Substitutions in a minibinder against an excisionase family protein

The target is an excisionase family DNA-binding protein from Actinomycetes.

Target sequence: MADTSPRPLGDVLTVEQAADRMNMSVRYVRRLIATRRIAFHRIGRSVRLTTVDVDAHITAGRVEPLTASDVWSGMRSVI

Starting binder sequence: SRRELRRLQRKEREMLRYKRMTEAILRREQREFRDFERDMRENGAGGEMLEIAEDMKGAIEFSKAVIRAQKMIIRRFRREIREAKRELQ

The predicted pose of the binder on its target:
């Protein structure tokens, strides 16, 4: 039988702790989870992330898609 | 005046562009929500996953509200354009 050991994941973070690590809002992290742009784990009724996955997201430097709030702010000059 | 008419027409065109952008955003958000709902059904809904679903619903409702506002603004510009055209006759 092959013996497979789990890879290190780093420390486990709540959504709030992940937001703090990124210097972003909880809503920002929830959007990443919702759209599968960050890896996460479900533990019972809770969601957890790891420092490895959070740091990978930071390093990737992805630009997030526009939101309706962005459009609302941008259209003020027309009104 | 002709300058005023051109100004209003530019505003209407620009607001129509913003509305098209918001409509595209809404379509994307609705697709993302459908996919998220499917995942919850397949993998079970936890408490935090349900909170995330509520955030997604809120974003969708906000996008709809922005589109409603854009429709009202476009209607206002169209009224003003009609009046400006009448004044030039």
């Amino acid at each position: 039988m092959a013996d497979t050991s789990p890879r290190p994941l780093g420390d486990v973070l709540t959504v709030e702790q992940a937001a703090d690590r990124m210097n972003m809002s909880v809503r920002y992290v929830r959007r990443l989870i919702a759209t599968r742009r960050i890896a996460f784990h479900r533990i019972g009724r809770s969601v957890r992330l790891t420092t490895v996955d959070v740091d990978a997201h930071i390093t990737a430097g992805r630009v997030e898609p526009l939101t309706a709030s962005d459009v609302w702010s941008g259209m003020r000059s027309v009104i | 005046s002709r300058r005023e008419l051109r100004r209003l027409q530019r505003k209407e065109r620009e607001m129509l562009r913003y509305k098209r952008m918001t409509e595209a955003i809404l379509r994307r958000e609705q697709r993302e929500f459908r996919d998220f709902e499917r995942d919850m059904r397949e993998n079970g809904a936890g408490g935090e996953m349900l909170e995330i679903a509520e955030d997604m619903k809120g974003a969708i409702e906000f996008s709809k509200a922005v589109i409603r506002a854009q429709k009202m603004i476009i209607r206002r510009f169209r009224r003003e354009i009609r009046e400006a055209k009448r004044e030039l006759q």

Every structure and outcome here is a computed prediction, not a laboratory measurement.

1. Q: For the D39Q, E48Q variant, which way does predicted binding move? A: Downward. Binder D39 and E48 form salt bridges with target R36 and R48, respectively, and the glutamines keep neither. Binder Q48 still hydrogen bonds to the target backbone, so lost charge is a likely cause, though neither substitution is tested alone. The starting design remains the template, the design on which the next trial builds.

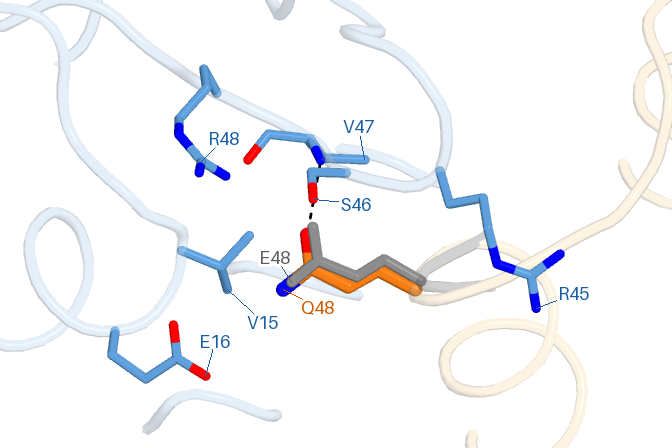
E48Q near target R45, S46, V47 and R48, with the old side chain gray, the new one orange and target residues blue. These views use one predicted model apiece and draw its polar contacts as dashes; the text goes by what most predictions agree on, which may be fewer bonds.

2. Q: Is predicted binding lost with G46E and A59E? A: No, it is gained, and both enter the template. The original glycine and alanine make little contact. Now E46, in the binder's loop, forms a salt bridge with target R45, while E59, in its second helix, pairs with target R27 and R31. Acids probably suit this arginine-rich surface, though the credit cannot be divided.

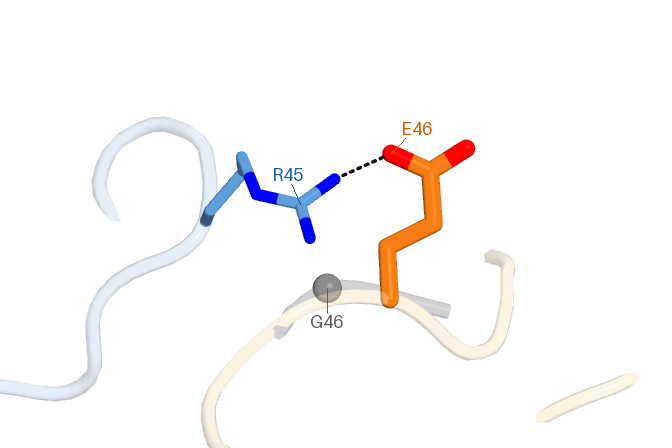
G46E beside target R45.

3. Q: How should E14L rank against the template in predicted binding? A: Below it. Glutamate and leucine at this site in the binder's first helix both rest against target V78, so the contacts do not explain the decline.

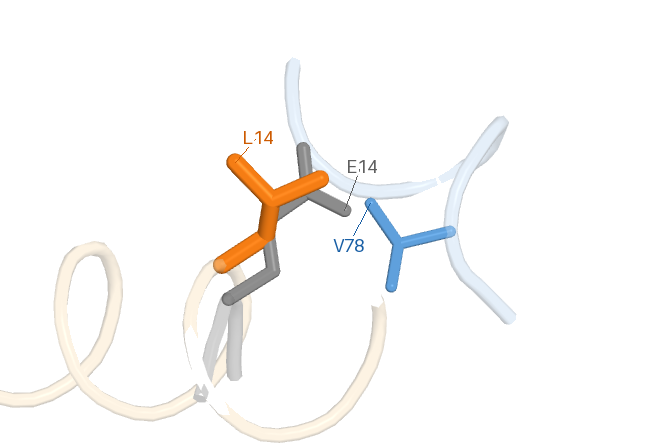
E14L beside target V78.

4. Q: Do E48A and M56Q improve predicted binding? A: No, they make it worse. At the start of the binder's second helix, A48 gives up the salt bridge to target R48, the hydrogen bond to the V47 backbone and contact with S46. Binder M49 also loses target F40, while binder Q56 keeps methionine's contact with target A34. This suggests, without proving, that shortening E48 is the costlier change.

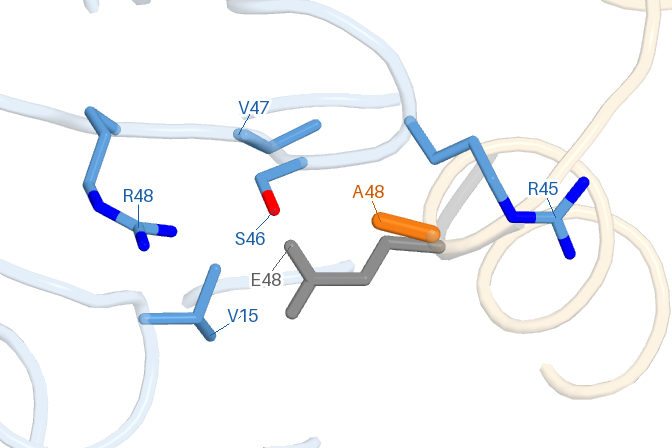
E48A near target V15, R45, S46, V47 and R48.

5. Q: In which direction, if any, does Q70N move predicted binding? A: Sharply downward. Q70, in the binder's second helix, lies against target M75. With asparagine, the binder cannot be placed reliably, so there are no new contacts to compare. Asparagine keeps the amide but is one carbon shorter, which suggests that reach matters.

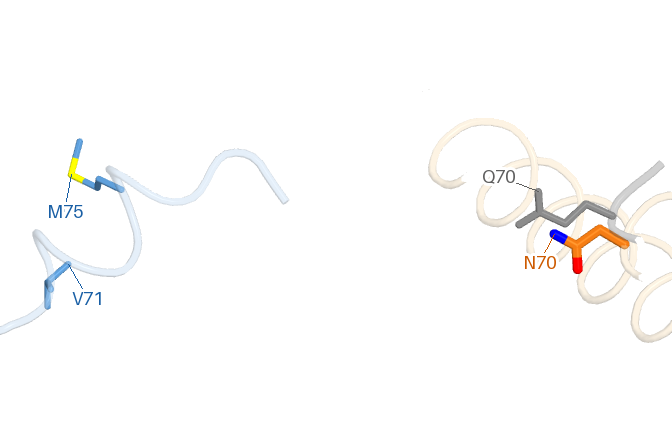
Q70N near target V71 and M75.

6. Q: Is binding expected to be lost with M21Q, F36I and M56Q? A: No, a gain is predicted, and all three join the template. In the binder's first helix, Q21 keeps contact with target V71 and adds L66, while I36 takes over phenylalanine's contact with target A34. Binder Q56 trades contact with target A34 for a hydrogen bond to R31. Nearby, binder D39 switches its salt bridge from target R36 to R42, and binder D35 picks up R36. The added polar contacts may help, but no substitution is isolated, and M56Q also appears in the unsuccessful trial 4.

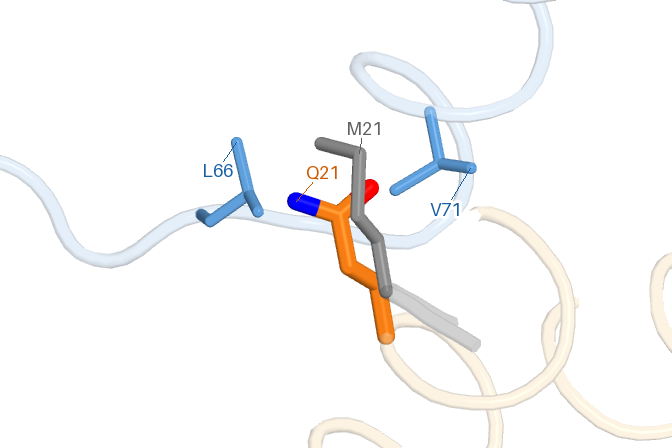
M21Q near target L66 and V71.

7. Q: Where does Q70N rank in predicted binding against this updated template? A: Far below it. Binder N70 fails to hold glutamine's contact with target M75. The neighboring helix suffers too: binder K11 and E14 lose target V78, and binder M15 loses target M75. A large drop on two templates suggests that glutamine's length helps seat this end of the interface.

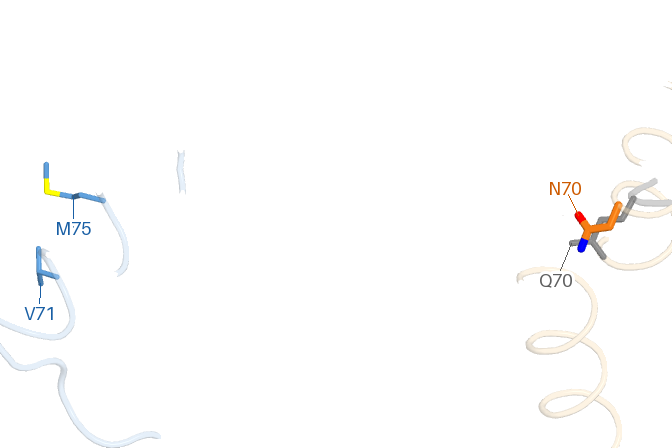
Q70N with target V71 and M75.

8. Q: Does E59Q improve modelled binding? A: No, it worsens it. Binder E59's salt bridge with target R27 becomes a hydrogen bond, with added contact against target R31. Elsewhere, binder E51 gains a bridge to target R30 and binder D35 loses its bridge to target R36. Since glutamine is about the size of glutamate, the negative charge probably matters here.

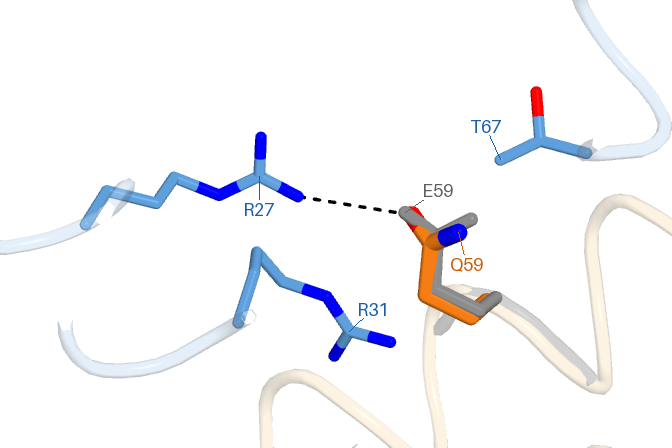
E59Q near target R27, R31 and T67.

9. Q: For the I52L, Q70S variant, which way does predicted binding go? A: Steeply downward. In the template, binder I52 nestles against target R30, I33 and A34, and binder Q70 against target M75. The variant has no dependable modelled arrangement on the target. Shortening residue 70 again fits the Q70N results, but leucine's different branching may also contribute.

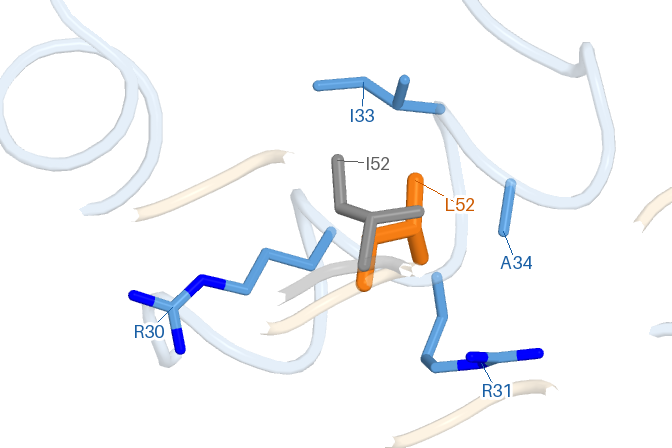
I52L near target R30, R31, I33 and A34, with the variant superimposed on the template's pose.

10. Q: Is predicted binding lost with E32F? A: Yes, it declines greatly. Both side chains touch target T35 from the binder's first helix. Farther away, binder N43 loses target R42, and binder E48 exchanges target V15 and its R30 salt bridge for contacts along target R45 to V47. A bulky ring may suit this polar spot poorly, but the local contact does not explain so large a drop.

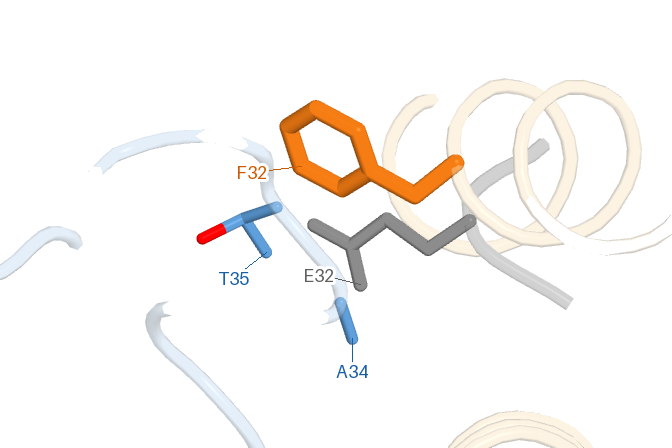
E32F near target A34 and T35.

11. Q: How should I52Y be ranked against the template in computed binding? A: Below it. In the binder's second helix, Y52 keeps target R30 and I33 but swaps A34 for V47. Surrounding salt bridges rearrange, and binder E48 loses target V15. The larger tyrosine probably fits this site less neatly than compact isoleucine.

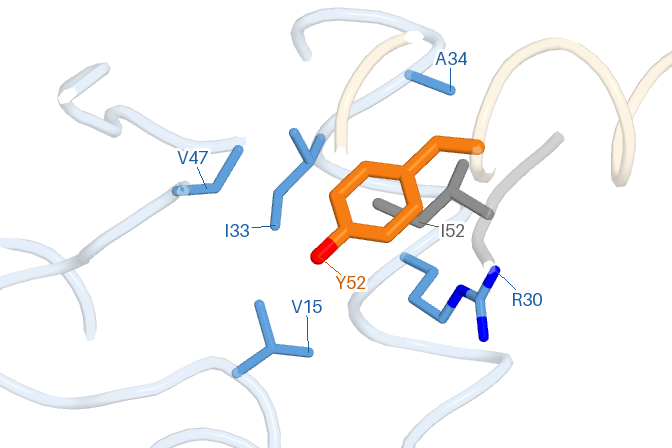
I52Y among target V15, R30, I33, A34 and V47.

12. Q: Do Y18V and F62E improve predicted binding? A: No, they make it far worse. Binder Y18 lies along the target helix bearing V71, G74 and M75 and hydrogen bonds to the G74 backbone, while binder F62 covers target A68 and S69. No trustworthy placement emerges for the variant. Removing both rings plausibly strips away important packing, though their separate roles are unresolved.

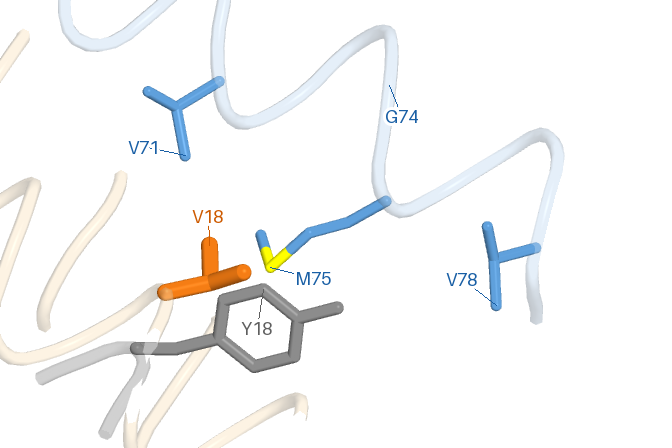
Y18V near target V71, G74, M75 and V78.

13. Q: In which direction, if any, does A45L shift predicted binding? A: Strongly downward. A45, in the binder's loop, only grazes target R45, and leucine finds no lasting partner. Among other rearrangements, neighboring binder G44 loses its backbone hydrogen bond to target R42. The larger side chain may disturb the loop, although its own contacts explain little.

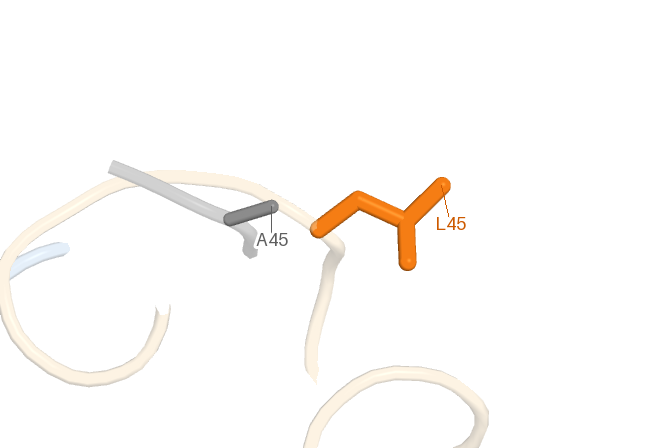
A45L, with no target residue close enough to be drawn.

14. Q: Is modelled binding lost with M15L, F62W and S63N? A: Yes, it falls a long way. In the template, binder M15 meets target M75 and V78, binder F62 meets target A68 and S69, and binder S63 brushes A68. None of the replacements holds a steady contact. The binder shifts, its K11 and E14 leaving target V78 and its Y18 leaving target V71. This patch seems sensitive to shape, but no single substitution can be blamed.

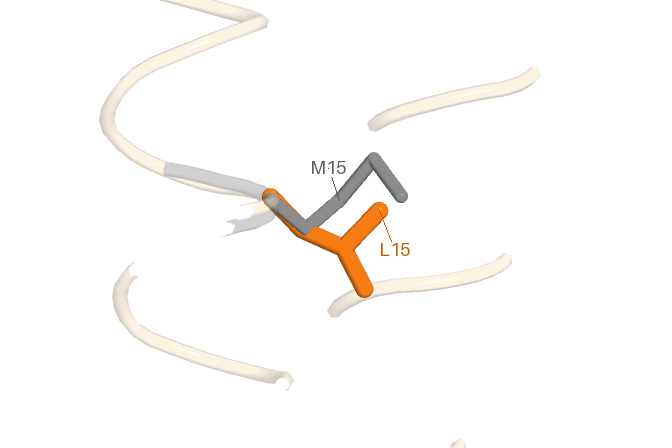
M15L, with the template superimposed on the variant's pose and no target residue close enough to be drawn.

15. Q: Where should S63T rank against the template in predicted binding? A: Above it, so S63T is carried forward. Serine, in the binder's second helix, scarcely reaches target A68, whereas threonine settles against it. The extra methyl group probably fills a small gap beside the alanine while the hydroxyl is retained.

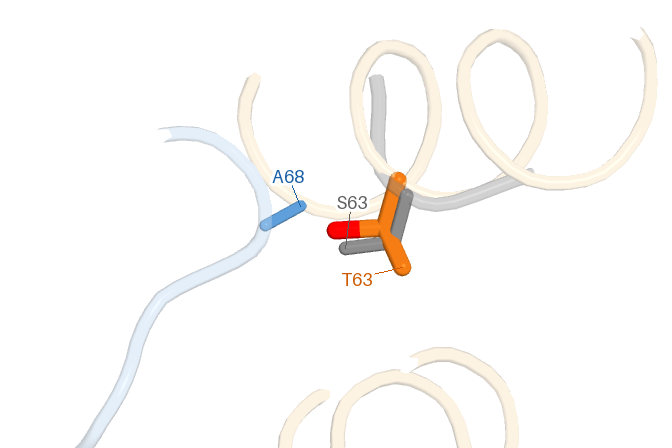
S63T beside target A68.

16. Q: Do Y18M and R28H improve expected binding? A: No, they make it much worse. Binder M18 still contacts target V71, G74 and M75 but lacks tyrosine's hydrogen bond to the G74 backbone. Binder H28 loses arginine's hydrogen bond to the backbone of target L66, and binder Q21 loses target V71. These hydrogen bonds may hold the binder's first helix in register, though the trial cannot separate them.

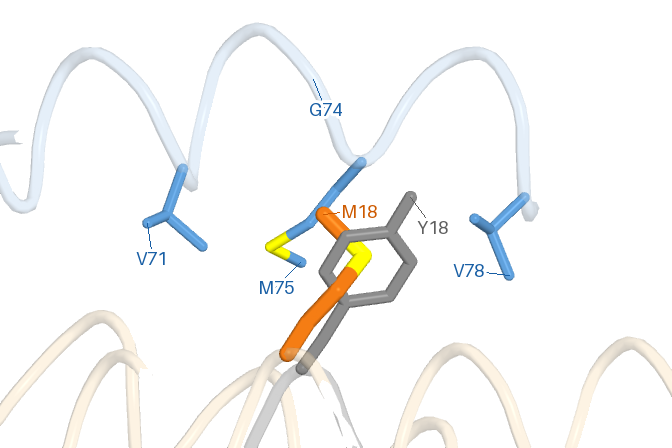
Y18M near target V71, G74, M75 and V78.

17. Q: For the E46K variant, which way does predicted binding move? A: Far downward. Lysine in the binder's loop still touches target R45, but the salt bridge is gone and like charges now meet. Binder E48 and D55 also lose their bridges to target R30 and R31, respectively. Together with trial 2, this suggests that position 46 favors a negative charge.

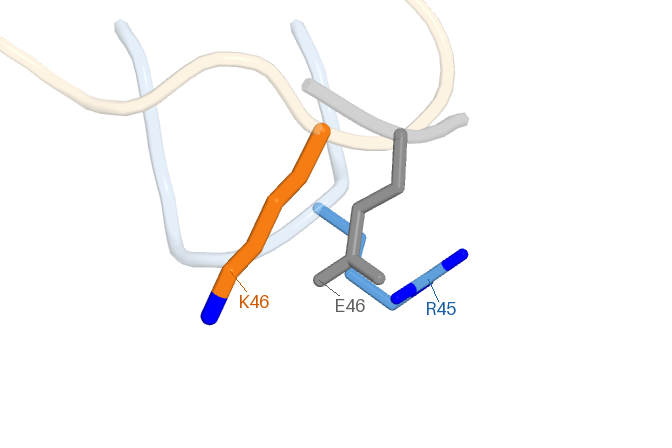
E46K beside target R45.

18. Q: Is predicted binding lost with N43D and E51S? A: Yes, it declines markedly. D43, ending the binder's first helix, adds a salt bridge to target R42, but binder G44 loses its backbone hydrogen bond to that arginine. Binder S51 retains little of glutamate's contact with target R30, and binder E46 loses its packing against target R45. These losses may outweigh the new bridge, with either substitution potentially responsible.

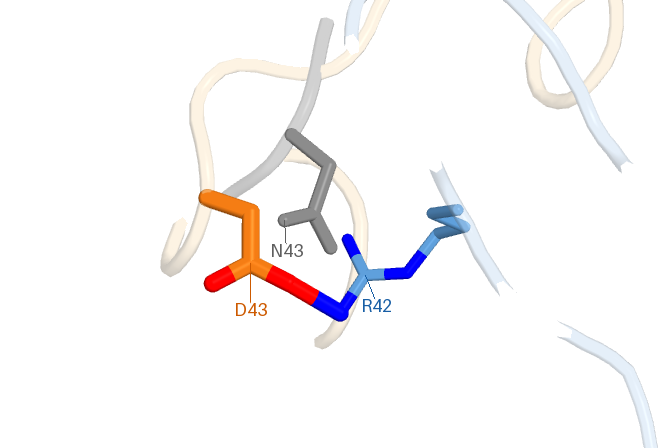
N43D beside target R42.

The best design overall is the template left by trial 15, carrying M21Q, F36I, G46E, M56Q, A59E and S63T. Its predicted binding is far better than that of the start, and its interface is modelled with confidence.

Final binder sequence: SRRELRRLQRKEREMLRYKRQTEAILRREQREFRDIERDMRENGAEGEMLEIAEDQKGEIEFTKAVIRAQKMIIRRFRREIREAKRELQ

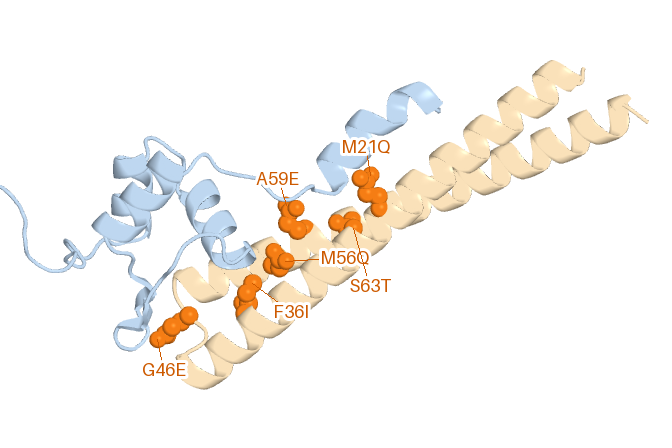
The whole final complex, with the target pale blue, the binder pale orange and the side chains that differ from the start as orange spheres.

The predictions favor a binder that serves two different target surfaces. The arginine-rich surface calls for acids: binder E46 against target R45 and binder E59 against target R27 have the clearest support, joined in the final model by binder D39, E48 and D55. Among these charges, the favored design sets compact I36 and I52 against target A34, offers binder Q56 as a hydrogen bond partner for target R31, and keeps a small alanine at binder position 45.

Along the largely hydrophobic target stretch from L66 to I79, the predictions favor close fit and hydrogen bonds to the backbone. Single substitutions support binder T63 against target A68, full-length Q70 against target M75, and glutamate over leucine at binder position 14. Combined substitutions suggest keeping binder M15 and F62 for packing, and binder Y18 and R28 for their hydrogen bonds.

The predictions disfavor neutralizing or reversing the interface acids, shortening binder residue 70, and adding bulk at binder positions 32, 45 or 52. A retained contact or an extra salt bridge is no assurance of better predicted binding when the surrounding interface rearranges.